A phenylalanine on a helix, with two tryptophans and several acidic side chains nearby, marked the site on our target, a DnaA N-terminal domain-containing protein from Metabacillus.

The target sequence was: MFRGGNLVHNTLQDDIFEAIKSEISPKAFKTWFSGANIALNEEKLIIVTAENEFASDWIKQHYSSLIKTTAEKILYKEVEVKIISKNDEEVSNTISSLL

The binder, a nanobody, began as: QVQLVESGGGSVQAGGSLRLSCAASGSTVYLPGMGWYRQAPGKQRELVAAIIGLDNTDYADFVKGRFTISRDNAKNTVYLQMNSLKPEDTAVYYCKAEERDFSRGGRITSYWGQGTQVTVSS

A model of the two together, with the target as the first chain:
């Protein structure tokens, strides 16, 4: 069954999460990426929104390069990666308006 | 208003152990996350270990197998047991807690302790 935009959106996030899962344990993935989402903004900015500030700090500290490299392989172009928390909702809206 | 009080820092020889404590005072609310950061001179603060939710723990690779984070929910206290200490573990250790504020739509507010010095000599 084809699901258009939902299928395409899920594929990008799913592919990035699968790459991360291949590099870390299931326990680490649950700790840092539970409740997280990954969005593509204007075909060039990957926004990772983590559940809390512990998770966003951890992902910045250890996985920014992996996320960037994985997304570039999927999209066949260079992207920027920004990692924020759900507490930064106002900042995320501001970033979107600037791009 | 949450205040975090760290204790248990000090000086030890390499191979030694220390146990850090961080008590959250002035709070009876659920703290969804508590954790430890460290900052060595001239370096950025880095996450060492965290407990997220009831039992989701993880550790930075540089301390894995040597440090153990735990919490006592009845006391709103988080602990960091630090074993097999190395000189590169020398840093100021900071406690961080996140509080969910339901009066502000469930927004998470973060609190930091003042830090406790850990010094590991060769």
């Amino acid at each position: 069954m084809f699901r258009g935009g939902n299928l395409v959106h899920n594929t990008l996030q799913d592919d990035i999460f699968e790459a991360i899962k291949s590099e870390i344990s299931p326990k680490a993935f649950k700790t840092w990426f539970s409740g997280a989402n990954i969005a593509l903004n204007e075909e060039k900015l990957i926004i990772v929104t983590a559940e809390n500030e512990f998770a966003s700090d951890w992902i910045k500290q250890h996985y920014s390069s992996l996320i960037k490299t994985t997304a570039e392989k999927i999209l066949y172009k260079e992207v920027e990666v920004k990692i924020i928390s759900k507490n930064d909702e106002e900042v995320s809206n501001t970033i979107s308006s600037l791009l | 208003q949450v205040q975090l009080v760290e204790s248990g820092g000090g000086s030890v020889q390499a191979g030694g152990s220390l146990r850090l404590s961080c008590a959250a005072s002035g709070s009876t609310v659920y703290l969804p996350g508590m954790g430890w950061y460290r900052q060595a001179p001239g370096k950025q603060r880095e996450l060492v270990a965290a407990i997220i939710g009831l039992d989701n723990t993880d550790y930075a690779d540089f301390v894995k197998g040597r440090f153990t984070i735990s919490r006592d929910n009845a006391k709103n206290t988080v602990y960091l047991q630090m074993n097999s200490l190395k000189p590169e573990d020398t840093a100021v250790y900071y406690c961080k807690a996140e509080e969910r504020d339901f009066s502000r739509g469930g927004r998470i507010t973060s609190y930091w302790g003042q830090g406790t010095q850990v010094t590991v000599s060769s």

All structures and binding effects here were computed, and none was tested by experiment. Numbering ran sequentially along each chain, with no antibody scheme, and residues belonged to the nanobody unless marked as the target's.

At the outset, that phenylalanine, target F54, lay against framework residues Y37 and L47, A50 in CDR2, and K96 and E98 in CDR3. K96 also formed salt bridges with target E53 and D57.

The first candidate combined T28K, at a CDR1 position without lasting contact, and I108V in CDR3, where isoleucine rested against target N87 and made a backbone hydrogen bond to it. The modelled interaction got weaker. No reliable pose emerged, and neither mutation could be blamed alone.

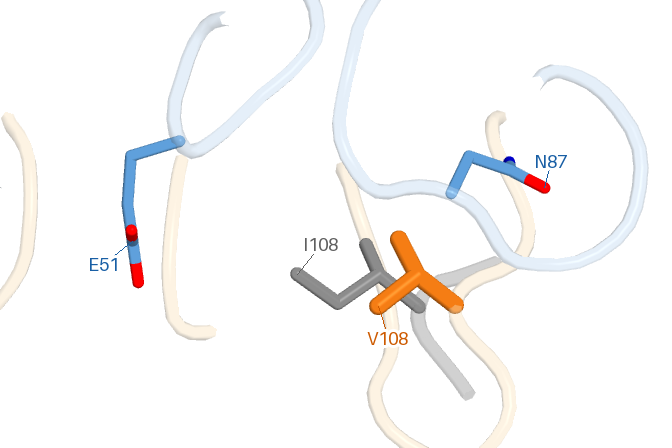
I108V is shown near target E51 and N87, with the old side chain gray, the new one orange and target residues blue. In every panel, a dashed line is a polar contact in that particular model; only those that persist from model to model count as bonds in the text.

Y59F changed a CDR2 tyrosine that grazed target W58. This strengthened the modelled interaction, and the candidate became the current lead. The phenylalanine, lacking the hydroxyl, held no steady contact, and K96 lost its salt bridge to target D57, so the contacts did not explain the gain.

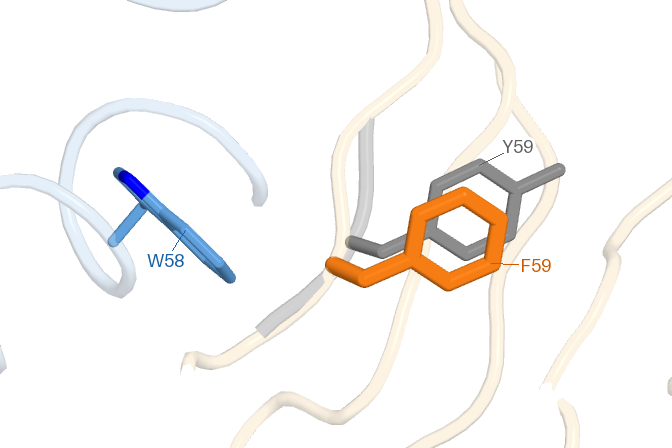
Y59F appears beside target W58.

Next came N56S, at a CDR2 asparagine with no stable partner on the target. The modelled interaction became far weaker. The nanobody could not be placed with confidence, and the contacts offered no reason why.

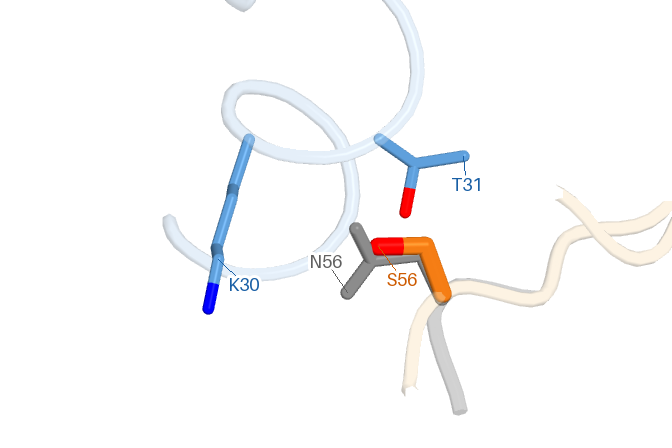
N56S is drawn with target K30 and T31.

A50L enlarged the alanine lying against target F54, while T57W replaced a CDR2 threonine without steady contact. Together they greatly weakened the modelled interaction, leaving no dependable pose. Leucine may have crowded the target's ring, though the bulky tryptophan could also have been responsible.

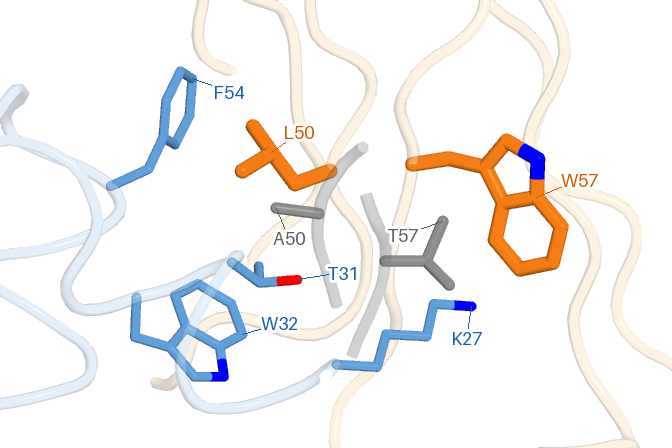
A50L and T57W appear with target K27, T31, W32 and F54.

I52L altered a CDR2 residue packed against target W32, and F59Y restored tyrosine where phenylalanine had no regular contact. The modelled interaction came out weaker. Leucine met target F54 instead of W32, and Y59 again brushed target W58. N56 gained a hydrogen bond to target T31, and K96 packed against target E53 and recovered its bridge to target D57. Those additions apparently could not offset the shifted packing, the reversal of Y59F, or both.

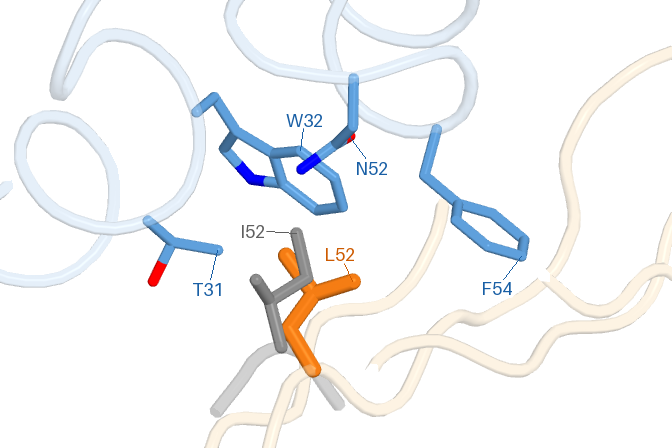
I52L is shown among target T31, W32, N52 and F54.

A50W replaced the alanine beside target F54, and D58Y a CDR2 aspartate that had no lasting contact in the current lead. The modelled interaction weakened sharply, and the binding position was uncertain. Tryptophan may have been too large for the space, although the tyrosine's share was unknown.

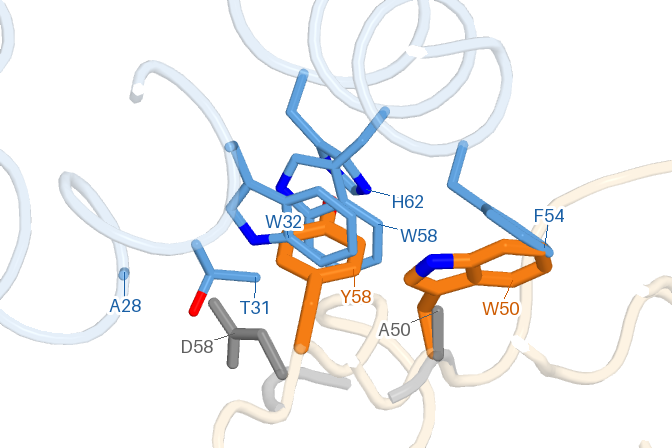
D58Y and A50W are laid onto the earlier design's pose, with target A28, T31, W32, F54, W58 and H62.

G33A added a methyl group to a CDR1 glycine that only skimmed target F54. The result was a weaker modelled interaction. Alanine did pack against that ring, and E98 against target E53, so perhaps the cost lay in restricting the loop's backbone.

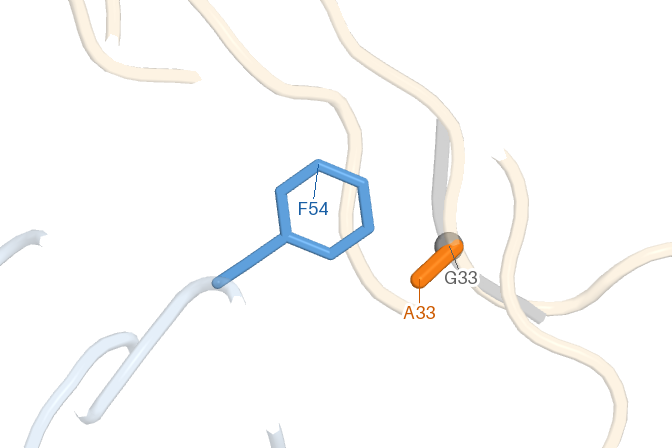
G33A appears next to target F54.

R100N exchanged a CDR3 arginine that formed a salt bridge with target E51. This left the modelled interaction much weaker, with no trustworthy pose. A short, neutral asparagine could not supply that charge pairing, which probably accounted for the loss.

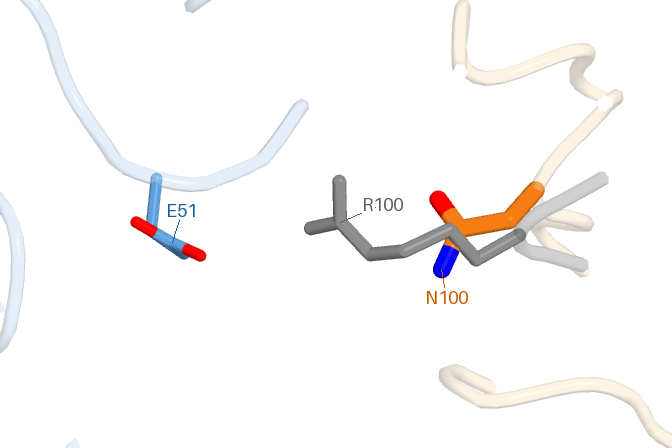
R100N is drawn with target E51.

Another candidate paired A50W, at the alanine touching target F54, with T57G, at the threonine lacking a steady partner. Its modelled interaction was far weaker, and its placement unreliable. Every enlargement of A50 had now fared badly, suggesting tight space, though each had come with a second mutation.

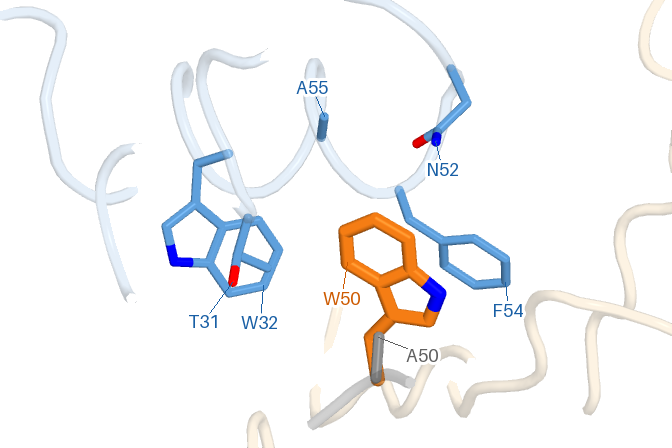
A50W is shown with target T31, W32, N52, F54 and A55.

N56Q and D58G changed two CDR2 residues, neither in regular contact with the target. The modelled interaction got stronger, and both entered the current lead. Q56 hydrogen-bonded to the backbone of target K30, while G58 grazed target T31 and W32. Framework residue D61 also settled against target H62, and K96 against target E53. Glutamine's longer reach or the room left by glycine may have helped.

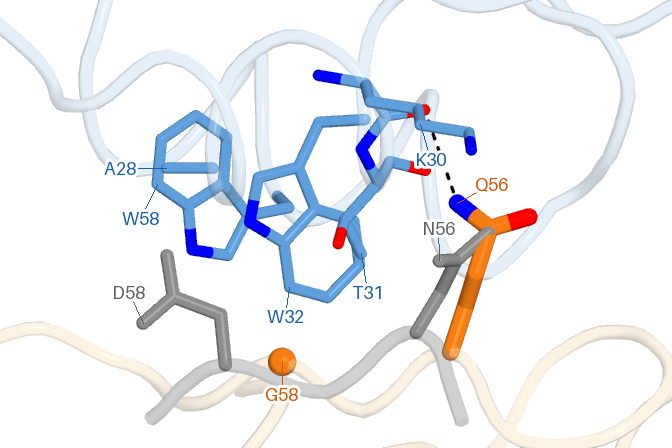
D58G and N56Q appear with target A28, K30, T31, W32 and W58.

P32N replaced a CDR1 proline without stable contact, and Q56S shortened the glutamine bonded to the backbone of target K30. The pair made the modelled interaction stronger and was carried forward. N32 brushed target N52, and S56 skimmed target T31. I52 gained packing against target F54 as L47 lost it. Removing proline may have let the loops readjust. Serine at position 56 had done badly earlier, so either its effect depended on its surroundings or P32N outweighed it.

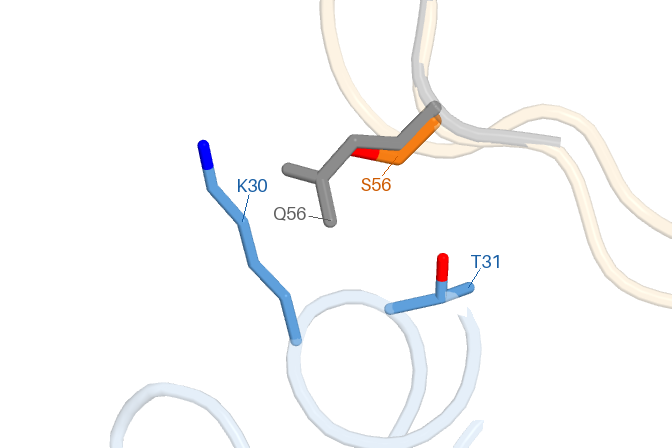
Q56S is drawn beside target K30 and T31.

N32F changed the asparagine brushing target N52. With it came E98K, at a glutamate that lay against target F54 and hydrogen-bonded to the backbone of target E53, close to that residue's like charge. The modelled interaction grew far weaker, and no convincing pose was found. Losing the hydrogen-bond acceptor may have cost more than relieving the repulsion gained, but N32F could also have contributed.

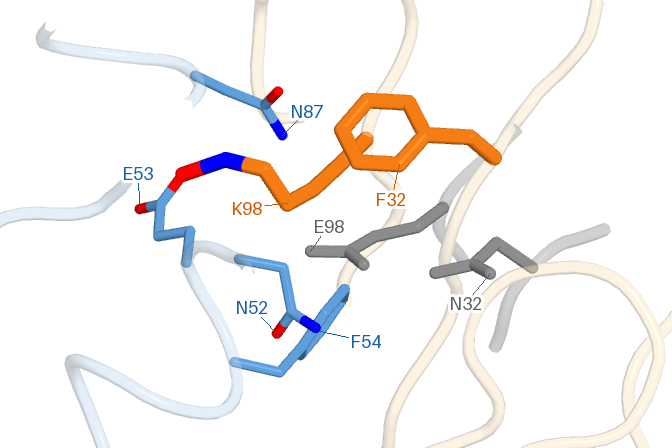
E98K and N32F are shown with target N52, E53, F54 and N87.

G35I enlarged a CDR1 glycine grazing target F54, while K96A trimmed the lysine that rested on target E53 and F54 and formed a salt bridge with the former. A much weaker modelled interaction followed, without a dependable pose. Crowding near the ring and loss of the bridge were both plausible causes.

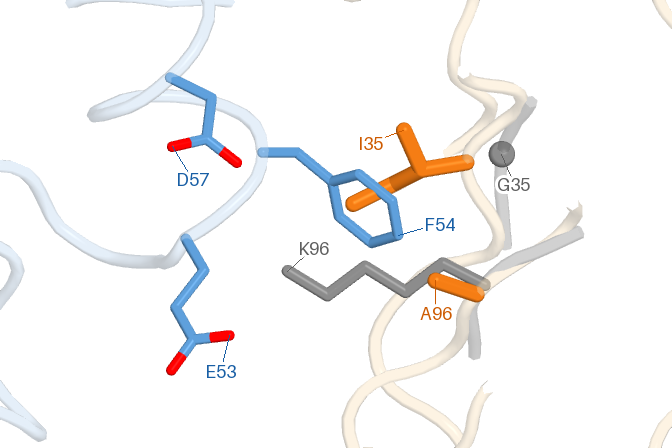
K96A and G35I are laid onto the earlier design's pose, with target E53, F54 and D57.

K96D alone reversed the charge of that same lysine, the partner of target E53. It greatly weakened the modelled interaction, and the nanobody's placement was unclear. Aspartate probably traded attraction for repulsion near target E53 and D57, and also lacked lysine's long packing surface.

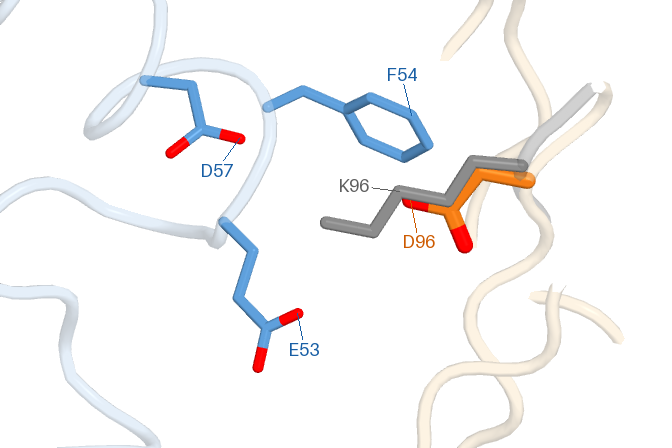
K96D appears among target E53, F54 and D57.

G35S, at the glycine skimming target F54, came with I52L, at the isoleucine now touching both target W32 and F54. The modelled interaction turned out far weaker, with no reliable pose. Position 35 may have had little room for a side chain, and leucine's different branching may have fitted poorly; the two effects could not be separated.

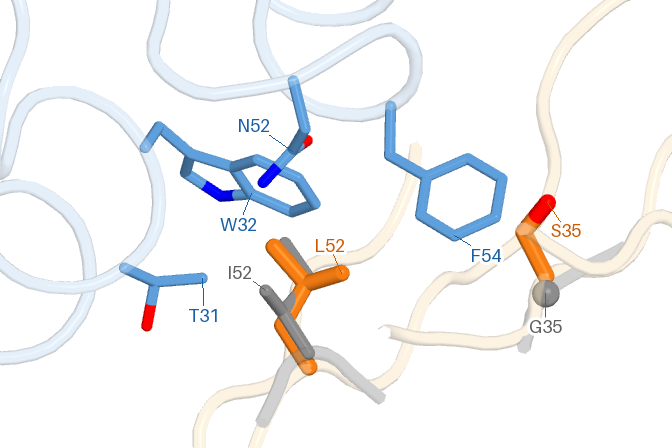
I52L and G35S are drawn with target T31, W32, N52 and F54.

I52G removed the side chain lying against target W32 and F54. The modelled interaction weakened by a wide margin. Glycine kept no steady contact, and D61 lost a backbone hydrogen bond to target H62, although L47 returned to target F54. Hydrophobic packing across both rings seemed important.

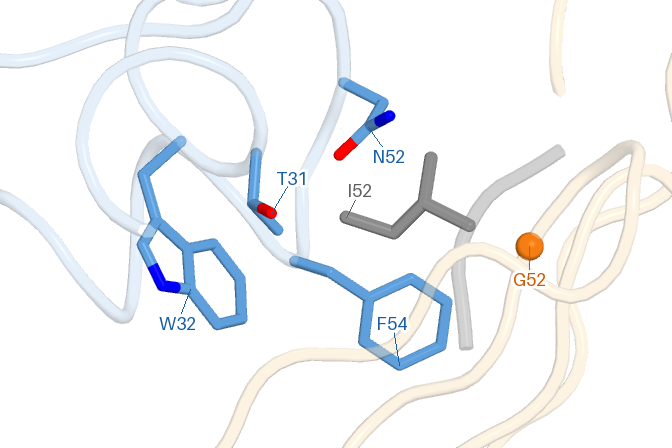
I52G is shown near target T31, W32, N52 and F54.

I52T put a smaller, polar branched residue in place of that isoleucine against target W32 and F54. The modelled interaction got weaker. Threonine retained the contact with target F54, joined there by L47, but lost target W32. Keeping part of the packing may explain why it cost less than glycine.

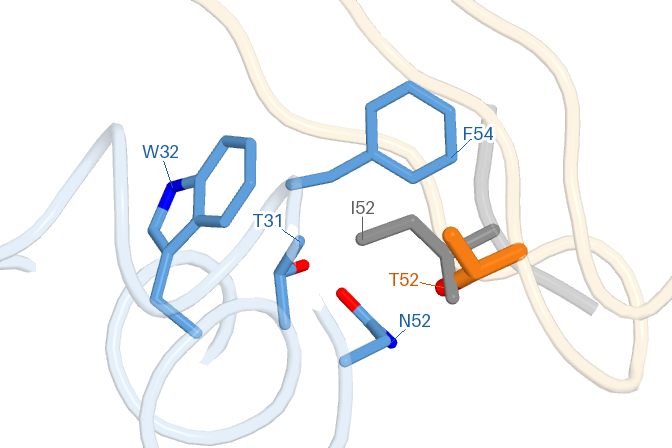
I52T appears with target T31, W32, N52 and F54.

The best design overall carried P32N, N56S, D58G and Y59F. Its modelled interaction was far stronger than the starting nanobody's, and its interface was predicted with moderate confidence.

Its sequence was: QVQLVESGGGSVQAGGSLRLSCAASGSTVYLNGMGWYRQAPGKQRELVAAIIGLDSTGFADFVKGRFTISRDNAKNTVYLQMNSLKPEDTAVYYCKAEERDFSRGGRITSYWGQGTQVTVSS

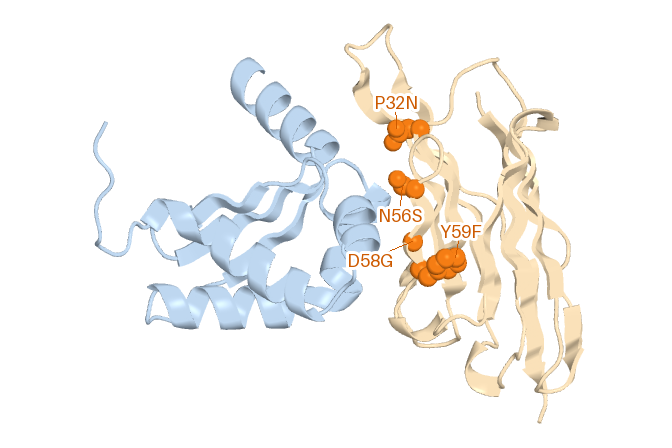
The whole final complex is shown with the target pale blue, the binder pale orange and the side chains that differ from the start as orange spheres.

Taken together, the predictions favored a binder that fitted closely around the target's aromatic rings. Y37 lay against target F54 and hydrogen-bonded to target D57, L47 covered target W32 and W58, and a hydrophobic isoleucine at position 52 spanned target W32 and F54. Small residues at 33, 35 and 50 appeared to leave room for target F54, though only position 33 was changed on its own. At the edge, the predictions preferred phenylalanine at 59, along with N32, S56 and G58 in combination.

For the target's acidic residues, they favored positive side chains, K96 for target E53 and R100 for target E51, while E98 and S110 supplied hydrogen bonds to target E53 and I108 held its backbone bond to target N87. They argued against removing or reversing those positive charges, adding bulk around target F54, and shortening the isoleucine that reached target W32.